# Editing a nanobody against a YolD-like protein

The nanobody covered a surface formed by β-strands, their adjoining loops and a neighbouring helix on a YolD-like family protein from Hymenobacteraceae. All structures and changes in binding described here were computed, and none was measured.

Target sequence: METSHLHPHLVDKEDIPQLKFAHEDVLTDKIEKVKRLHDLKWAAHLGNEYHGKVNILFQTETGDVKRVETTIWAYDQDFVTLKSGTVMPVRCIISIEHI

Starting nanobody: QVQLQESGGGLVQAGGSLRLSCAASGYTVSDYNNGWYRQAPGKEREFVAAIFRSGSTNYADSVKGRFTISRDNAKNTVYLQMNSLKPEDTAVYYCAAIESSYGARQYWGQGTQVTVSS

The two are predicted to dock like this:
């Protein structure tokens, strides 16, 4: 599968505040950006209603692809807030996968 | 329309205190989760403190014991009391309001500068 070629390293959610993220949106296609926002809406609903976790696949400022398993608490067009209170910029998010 | 306006930032010496205010309009602060975040030059925005609708609070490890988040429902305002300030607390501080219904949208203020000199 394509994701196995990325070898995305799992990052502990406690390490997220120390990371630097991609400076430009990792997605270029408008349809993919709309899907990402729709996935964030469902992920935040899952997190708030059912305390469910998701896999967030994201890119650092050096271009490395990593993933984190965590609960999404809230979002807007620019930022995602994790249940810990930590934020990640939406621009760095490649995909959100339900567990 | 949800609007958030921060105030109370400024220059302060290490060991000093500041109280930040976040005046809210277009929503009732007790109906939302509210938080403070900060961004230093060259760094990503990071979590500082949150007060949930229930009144429960959460803090970043770096500020526990020094910072206190609170709210005044009569003034529709959220506060961040910052004590024992350190140079590493220097940042632009943003308040945020987080809607907990489905959608879980969040709203941000414009930010207020806090500079802690040694």
């Amino acid at each position: 599968m394509e994701t196995s070629h990325l070898h995305p390293h799992l990052v502990d959610k406690e390490d997220i505040p120390q990371l630097k993220f991609a400076h430009e949106d990792v997605l270029t296609d408008k349809i993919e950006k709309v899907k990402r926002l729709h996935d964030l809406k469902w992920a935040a609903h899952l997190g708030n209603e059912y305390h469910g976790k998701v896999n967030i696949l994201f890119q650092t400022e050096t271009g490395d692809v990593k993933r984190v398993e965590t609960t999404i608490w809230a979002y807007d067009q620019d930022f995602v807030t994790l249940k810990s209170g930590t934020v990640m910029p939406v621009r760095c998010i490649i995909s959100i996968e339900h567990i | 329309q949800v609007q958030l306006q921060e105030s109370g930032g400024g220059l302060v010496q290490a060991g000093g205190s500041l109280r930040l205010s976040c005046a809210a309009s277009g929503y009732t602060v007790s109906d939302y989760n509210n938080g403070w975040y900060r961004q230093a030059p060259g760094k990503e925005r990071e979590f500082v403190a949150a007060i949930f609708r229930s009144g429960s609070t959460n803090y970043a490890d770096s500020v526990k014991g020094r910072f206190t988040i609170s709210r005044d429902n009569a003034k529709n305002t959220v506060y961040l009391q910052m004590n024992s300030l350190k140079p590493e607390d220097t940042a632009v501080y943003y308040c945020a309001a987080i809607e907990s219904s489905y959608g879980a949208r969040q709203y941000w203020g414009q930010g207020t500068q806090v500079t802690v000199s040694s």

Numbering is sequential along each chain and follows no antibody scheme. At the start, the binder's framework lay against target Phe21, Phe79, Gly85 and Val87, while its CDR loops reached Trp73 through Asp76, Ser84 and His45. Each candidate was built on, and compared with, the best design so far, called the incumbent.

## Q106L

Q106L came out far ahead in the prediction and became the incumbent. In CDR3, Gln106 had hydrogen-bonded to target Thr81 and the Phe79 backbone. Leucine gave up those bonds, kept the backbone pairing with target Tyr75 and nestled against Tyr75, Asp76, Phe79 and Thr81. Nonpolar burial probably suited this site, although the pose also shifted.

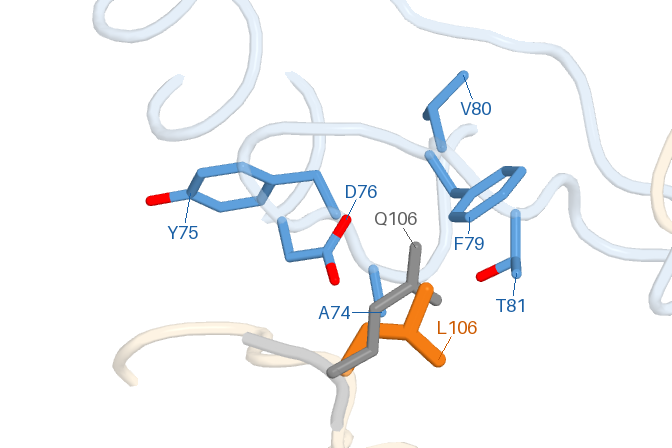
Q106L, with the old side chain in gray, the new one in orange and target residues, including Tyr75, Phe79 and Thr81, in blue. Dashes in these pictures mark polar contacts in a single prediction; only those that persist from model to model count as bonds in the text.

## G103L + L106D

G103L + L106D was predicted to weaken binding greatly. No reliable complex emerged, so the new contacts were unknown. Burying a charge where Leu106 had met target Phe79 and the acidic Asp76 was plausibly costly, but replacing the flexible Gly103 may also have contributed.

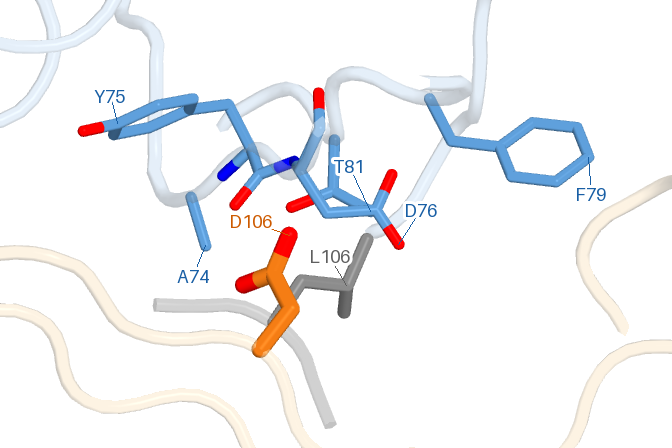
L106D overlaid on the incumbent's pose, near target Asp76 and Phe79.

## N33T + L106F

N33T + L106F fell far behind in the prediction, with no dependable docking arrangement. Asn33 in CDR1 had only grazed target Trp73, whereas Leu106 was closely surrounded. A rigid ring may have been too large there, though neither edit was tested alone.

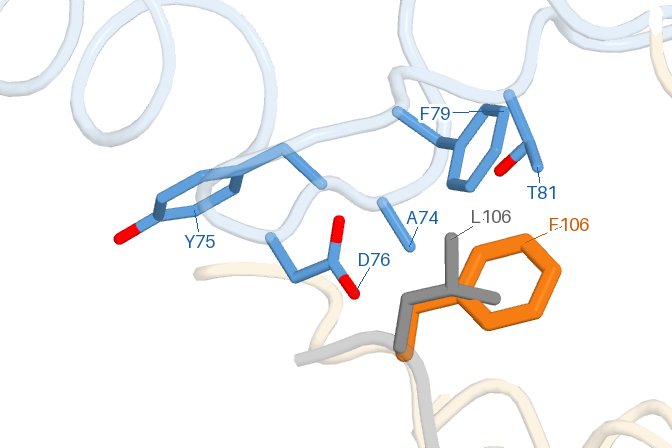
L106F overlaid on the incumbent's pose, near target Tyr75, Phe79 and Thr81.

## N33L

N33L was predicted to weaken binding. Leucine made fuller contact with target Trp73 than asparagine had, so the contacts did not explain the loss.

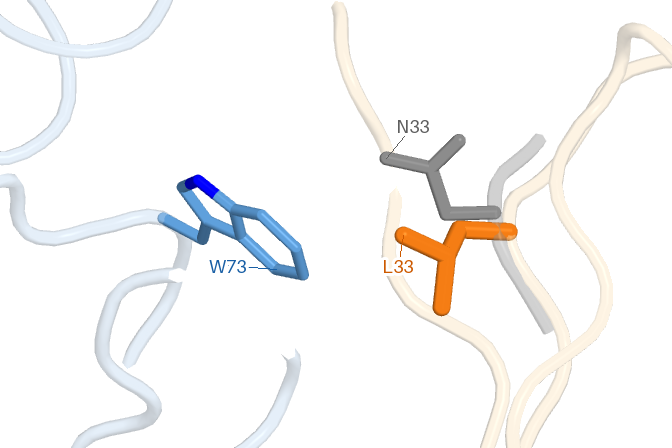
N33L beside target Trp73.

## A104Y + R105S

A104Y + R105S came out ahead in the prediction, and both edits were carried forward. Ala104 in CDR3 had reached only Ala44 on the target helix. Tyrosine spread across Ala44, His45 and Asn48, hydrogen-bonded to His45 and retained the backbone bond to Tyr75. Position 105 remained peripheral, making the tyrosine the likelier, but unproven, source of the gain.

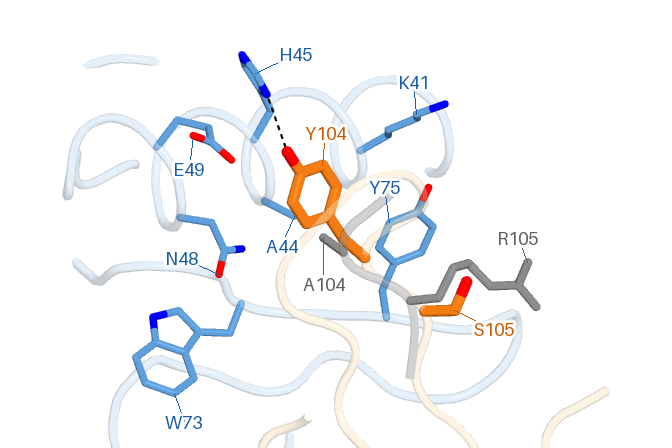
A104Y + R105S with target Ala44, His45, Asn48 and Tyr75.

## F52S + Y104H

With F52S + Y104H, the candidate finished behind in the prediction. Serine in CDR2 lost the contact that Phe52 had made with target Trp73. His104 still covered the helix, but its hydrogen bond went to Asn48 instead of His45. Either change could have been responsible.

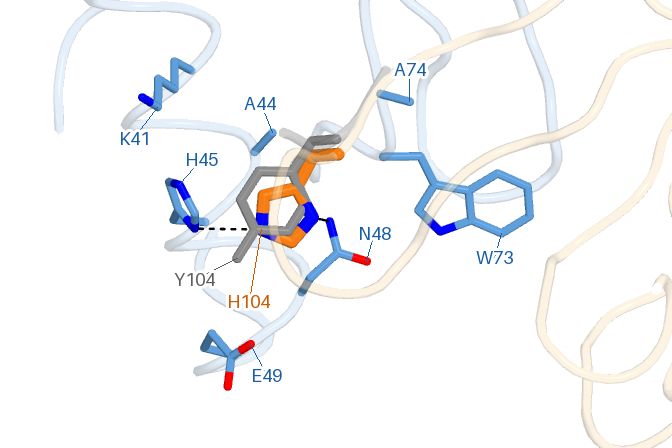
Y104H with target Ala44, His45 and Asn48.

## F52A + Y104Q

F52A + Y104Q was predicted to weaken binding substantially. Ala52 no longer held target Trp73, and Gln104 lost His45 and Asn48, keeping Ala44 and the Tyr75 backbone bond. Binder Glu44 also stopped resting against target Phe21. The larger setback, relative to the histidine candidate, suggested that a ring at 104 was useful.

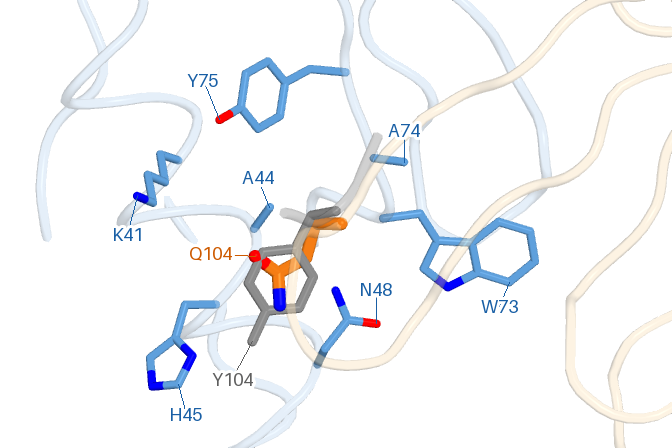
Y104Q with target Ala44, His45 and Asn48.

## A50V

A50V was predicted to strengthen binding and joined the incumbent. Neither residue at this CDR2 position touched the target consistently, and binder Phe47 lost its contact with target Thr86. The contacts left the gain unexplained; better packing within the nanobody was one possibility.

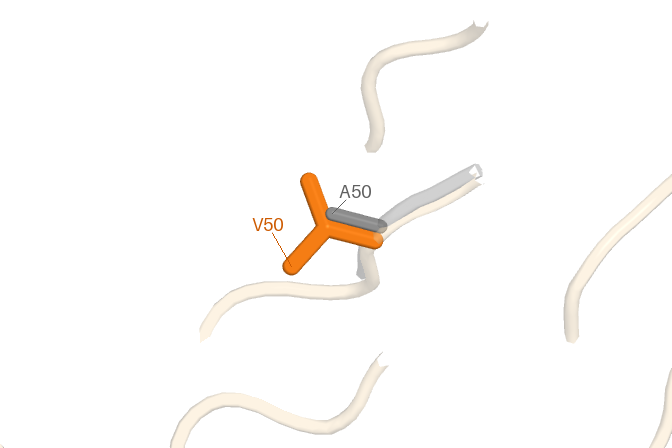
A50V, with no target residue close enough to be drawn.

## N58H + I98F

N58H + I98F landed far behind in the prediction and could not be placed reliably on the target. Asn58 in CDR2 had hydrogen-bonded to the target's Ser84 backbone, and Ile98 in CDR3 had leaned on Trp73. Bulkier rings could have disrupted either site.

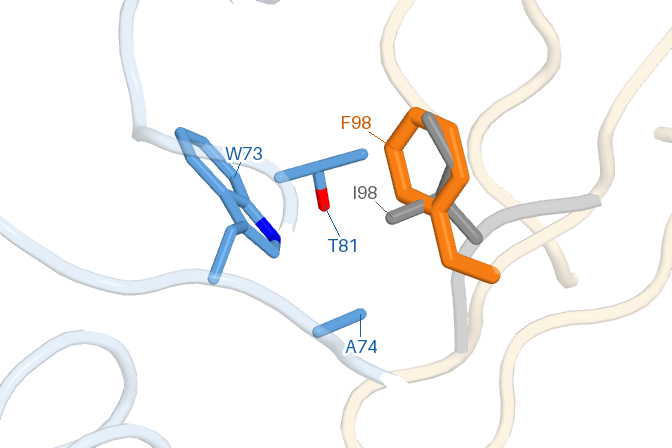
I98F overlaid on the incumbent's pose, near target Trp73, Ala74 and Thr81.

## Y104T + L106A

Y104T + L106A was predicted to weaken binding sharply, and its binding mode was unresolved. In the incumbent, Tyr104 had covered the target helix, hydrogen-bonding to His45 and Glu49, while Leu106 filled the site beside Phe79. Shortening both probably removed too much buried surface.

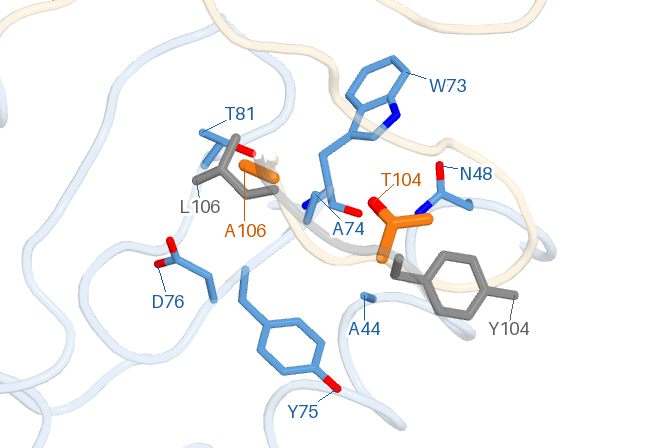
Y104T + L106A overlaid on the incumbent's pose, near target Ala44, Asn48, Tyr75 and Thr81.

## F52E + G103N

F52E + G103N moved ahead in the prediction and formed the new incumbent. Glu52 preserved the contact with target Trp73, showing that an aromatic residue was not required. Where Gly103 had only brushed target Tyr75, asparagine hydrogen-bonded to Lys41, and binder Phe47 regained target Thr86. The share due to each edit was unknown.

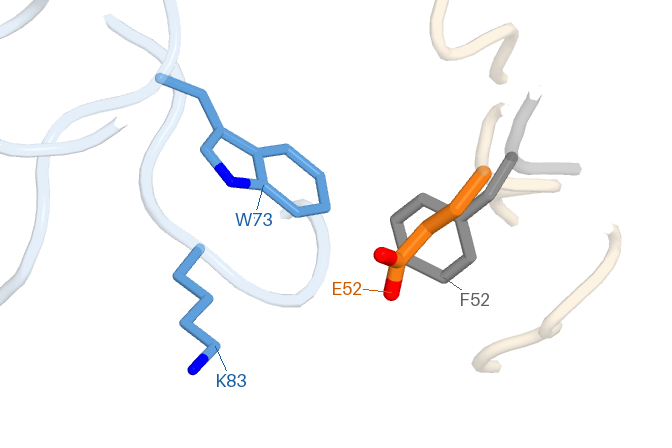
F52E with target Trp73 and Lys83.

## E52V + S100N

E52V + S100N left predicted binding essentially unchanged, and the incumbent stayed. Valine lay against target Trp73 as glutamate had, suggesting that charge at 52 was dispensable. Like serine, Asn100 in CDR3 only skimmed target Asn48 and Glu49.

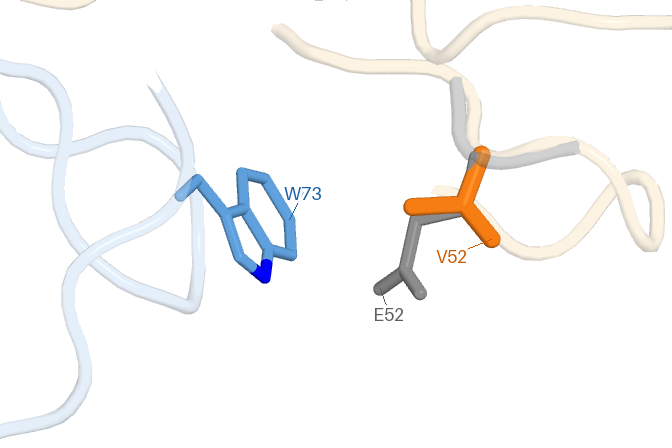
E52V beside target Trp73.

## N33I + S100N

N33I + S100N came out about level in the prediction and was not retained. Ile33 settled against target Trp73, and Asn100 now touched and hydrogen-bonded to target Asn48. Binder Asn103 lost its bond to target Lys41, which may have offset these additions.

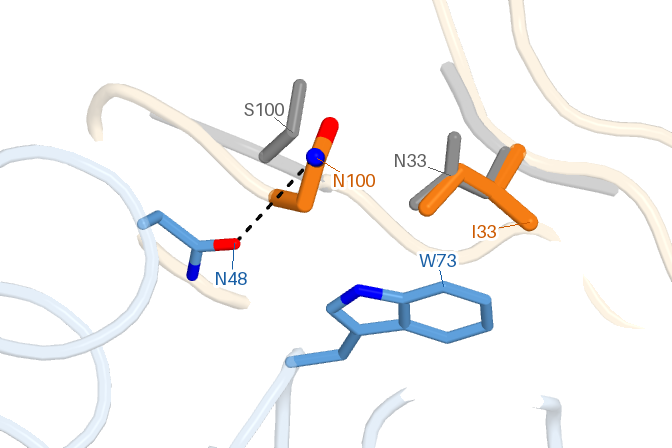
N33I + S100N with target Trp73 and Asn48.

## Y104N + L106W

For Y104N + L106W, binding was predicted to weaken greatly, and no trustworthy complex was obtained. Asparagine offered less surface to the target helix than tyrosine, while tryptophan may have overfilled the leucine's site between target Tyr75, Phe79 and Thr81.

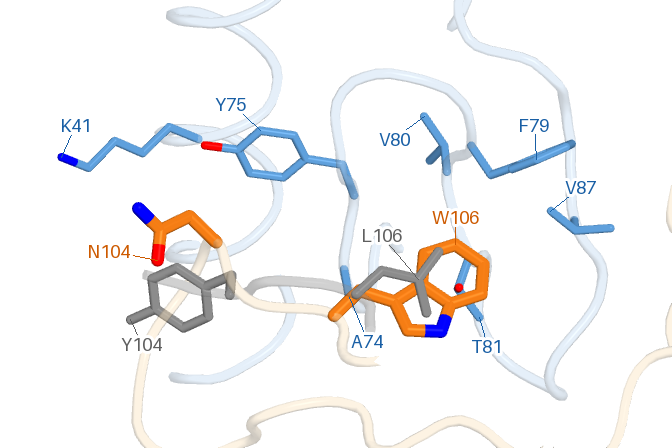
Y104N + L106W with target Lys41, Tyr75, Phe79 and Thr81.

## S105Y

S105Y made no appreciable difference to predicted binding and was dropped. Tyrosine rested against target Tyr75 and Asp76, whereas serine had hardly engaged the target. This CDR3 position apparently had room for bulk but gained little from it.

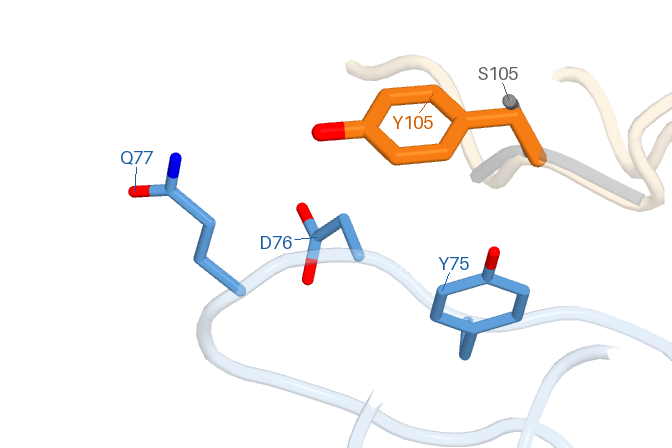
S105Y with target Tyr75, Asp76 and Gln77.

## N33I + E52V

N33I + E52V roughly tied with the incumbent in the prediction and did not replace it. Both new side chains met target Trp73, and binder Ile98 gained target Thr81, but the bond from binder Asn103 to target Lys41 disappeared again. A more hydrophobic setting for Trp73 brought no net benefit.

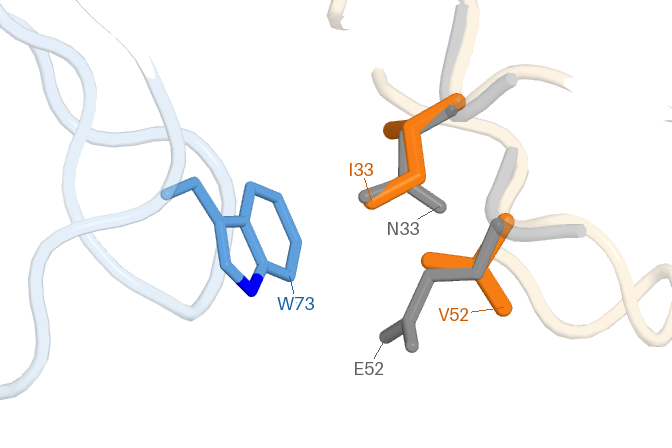
N33I + E52V beside target Trp73.

## E99I + S100V

Predicted binding held steady with E99I + S100V, so the incumbent remained. Like the glutamate before it, Ile99 in CDR3 made only glancing contact with target Trp73 and Ala74. Val100 pressed against target Asn48 and Trp73, but this added contact yielded no evident gain.

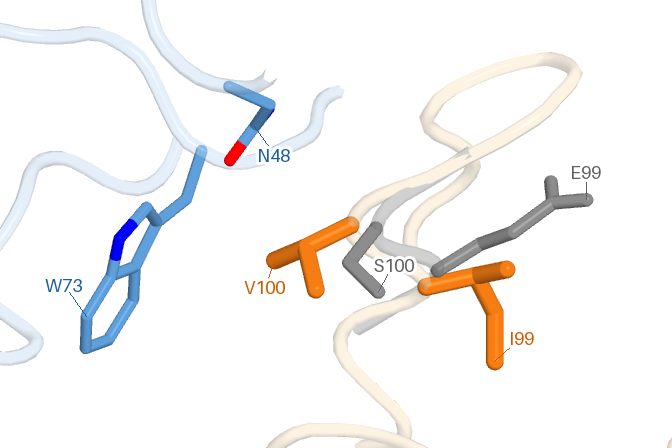
E99I + S100V with target Asn48 and Trp73.

## S105A + L106P

S105A + L106P came out far behind in the prediction. Proline, which has no backbone NH, lost the pairing with target Tyr75 and no longer reached Phe79 or Thr81. Elsewhere, the binder's Glu44, Asn103 and Trp108 lost target Phe21, Lys41 and Phe79, respectively, while its Ile98 gained Thr81 and its Tyr104 rested on Tyr75. Ala105 stayed peripheral, so proline was the likelier cause.

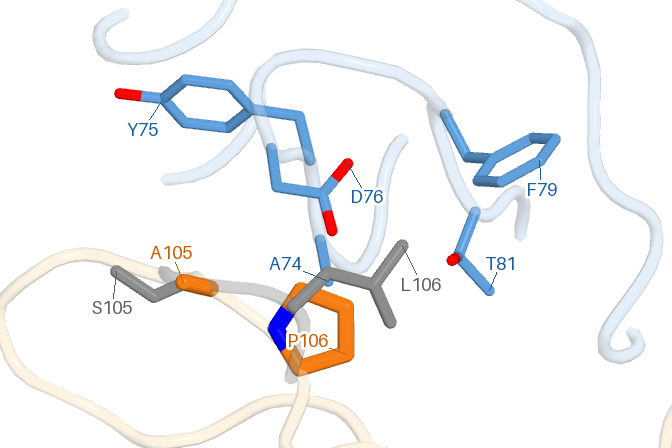
S105A + L106P with target Tyr75, Phe79 and Thr81.

## The resulting design

The best design carried A50V + F52E + G103N + A104Y + R105S + Q106L. It came out far ahead of the starting nanobody in the prediction, with a confidently modelled interface.

Final nanobody: QVQLQESGGGLVQAGGSLRLSCAASGYTVSDYNNGWYRQAPGKEREFVAVIERSGSTNYADSVKGRFTISRDNAKNTVYLQMNSLKPEDTAVYYCAAIESSYNYSLYWGQGTQVTVSS

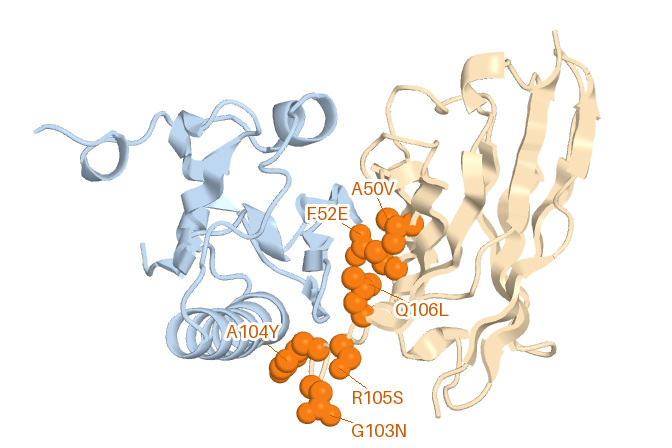
The final complex, with the target in pale blue, the binder in pale orange and side chains that differ from the start as orange spheres.

## What the predictions favored

The predictions favored a CDR3 whose backbone paired with target Tyr75 through positions 104 and 106. At 106, they preferred a medium-sized aliphatic side chain, leucine, against target Phe79 and Thr81. At 104, they favored tyrosine, lying along the target helix and hydrogen-bonding to His45. Valine at 50 helped for unclear reasons, and Asn103 offered a polar link to target Lys41. Position 52 accepted varied side chains that reached target Trp73.

Supporting contacts came from binder Ile98 on target Trp73 and binder Asn58 at the target's Ser84 backbone. The unedited framework supplied Tyr37, Arg45, Phe47 and Trp108 along the target strands, and a salt bridge from Glu44 to target Arg91.

The predictions argued against aspartate, alanine, proline or aromatic rings at 106, smaller residues at 104, serine or alanine at 52, and rings at 58 and 98, although each was tested only alongside another edit. Leucine at 33 was unfavorable on its own, and extra contact from positions 33, 100 or 105 brought no predicted gain.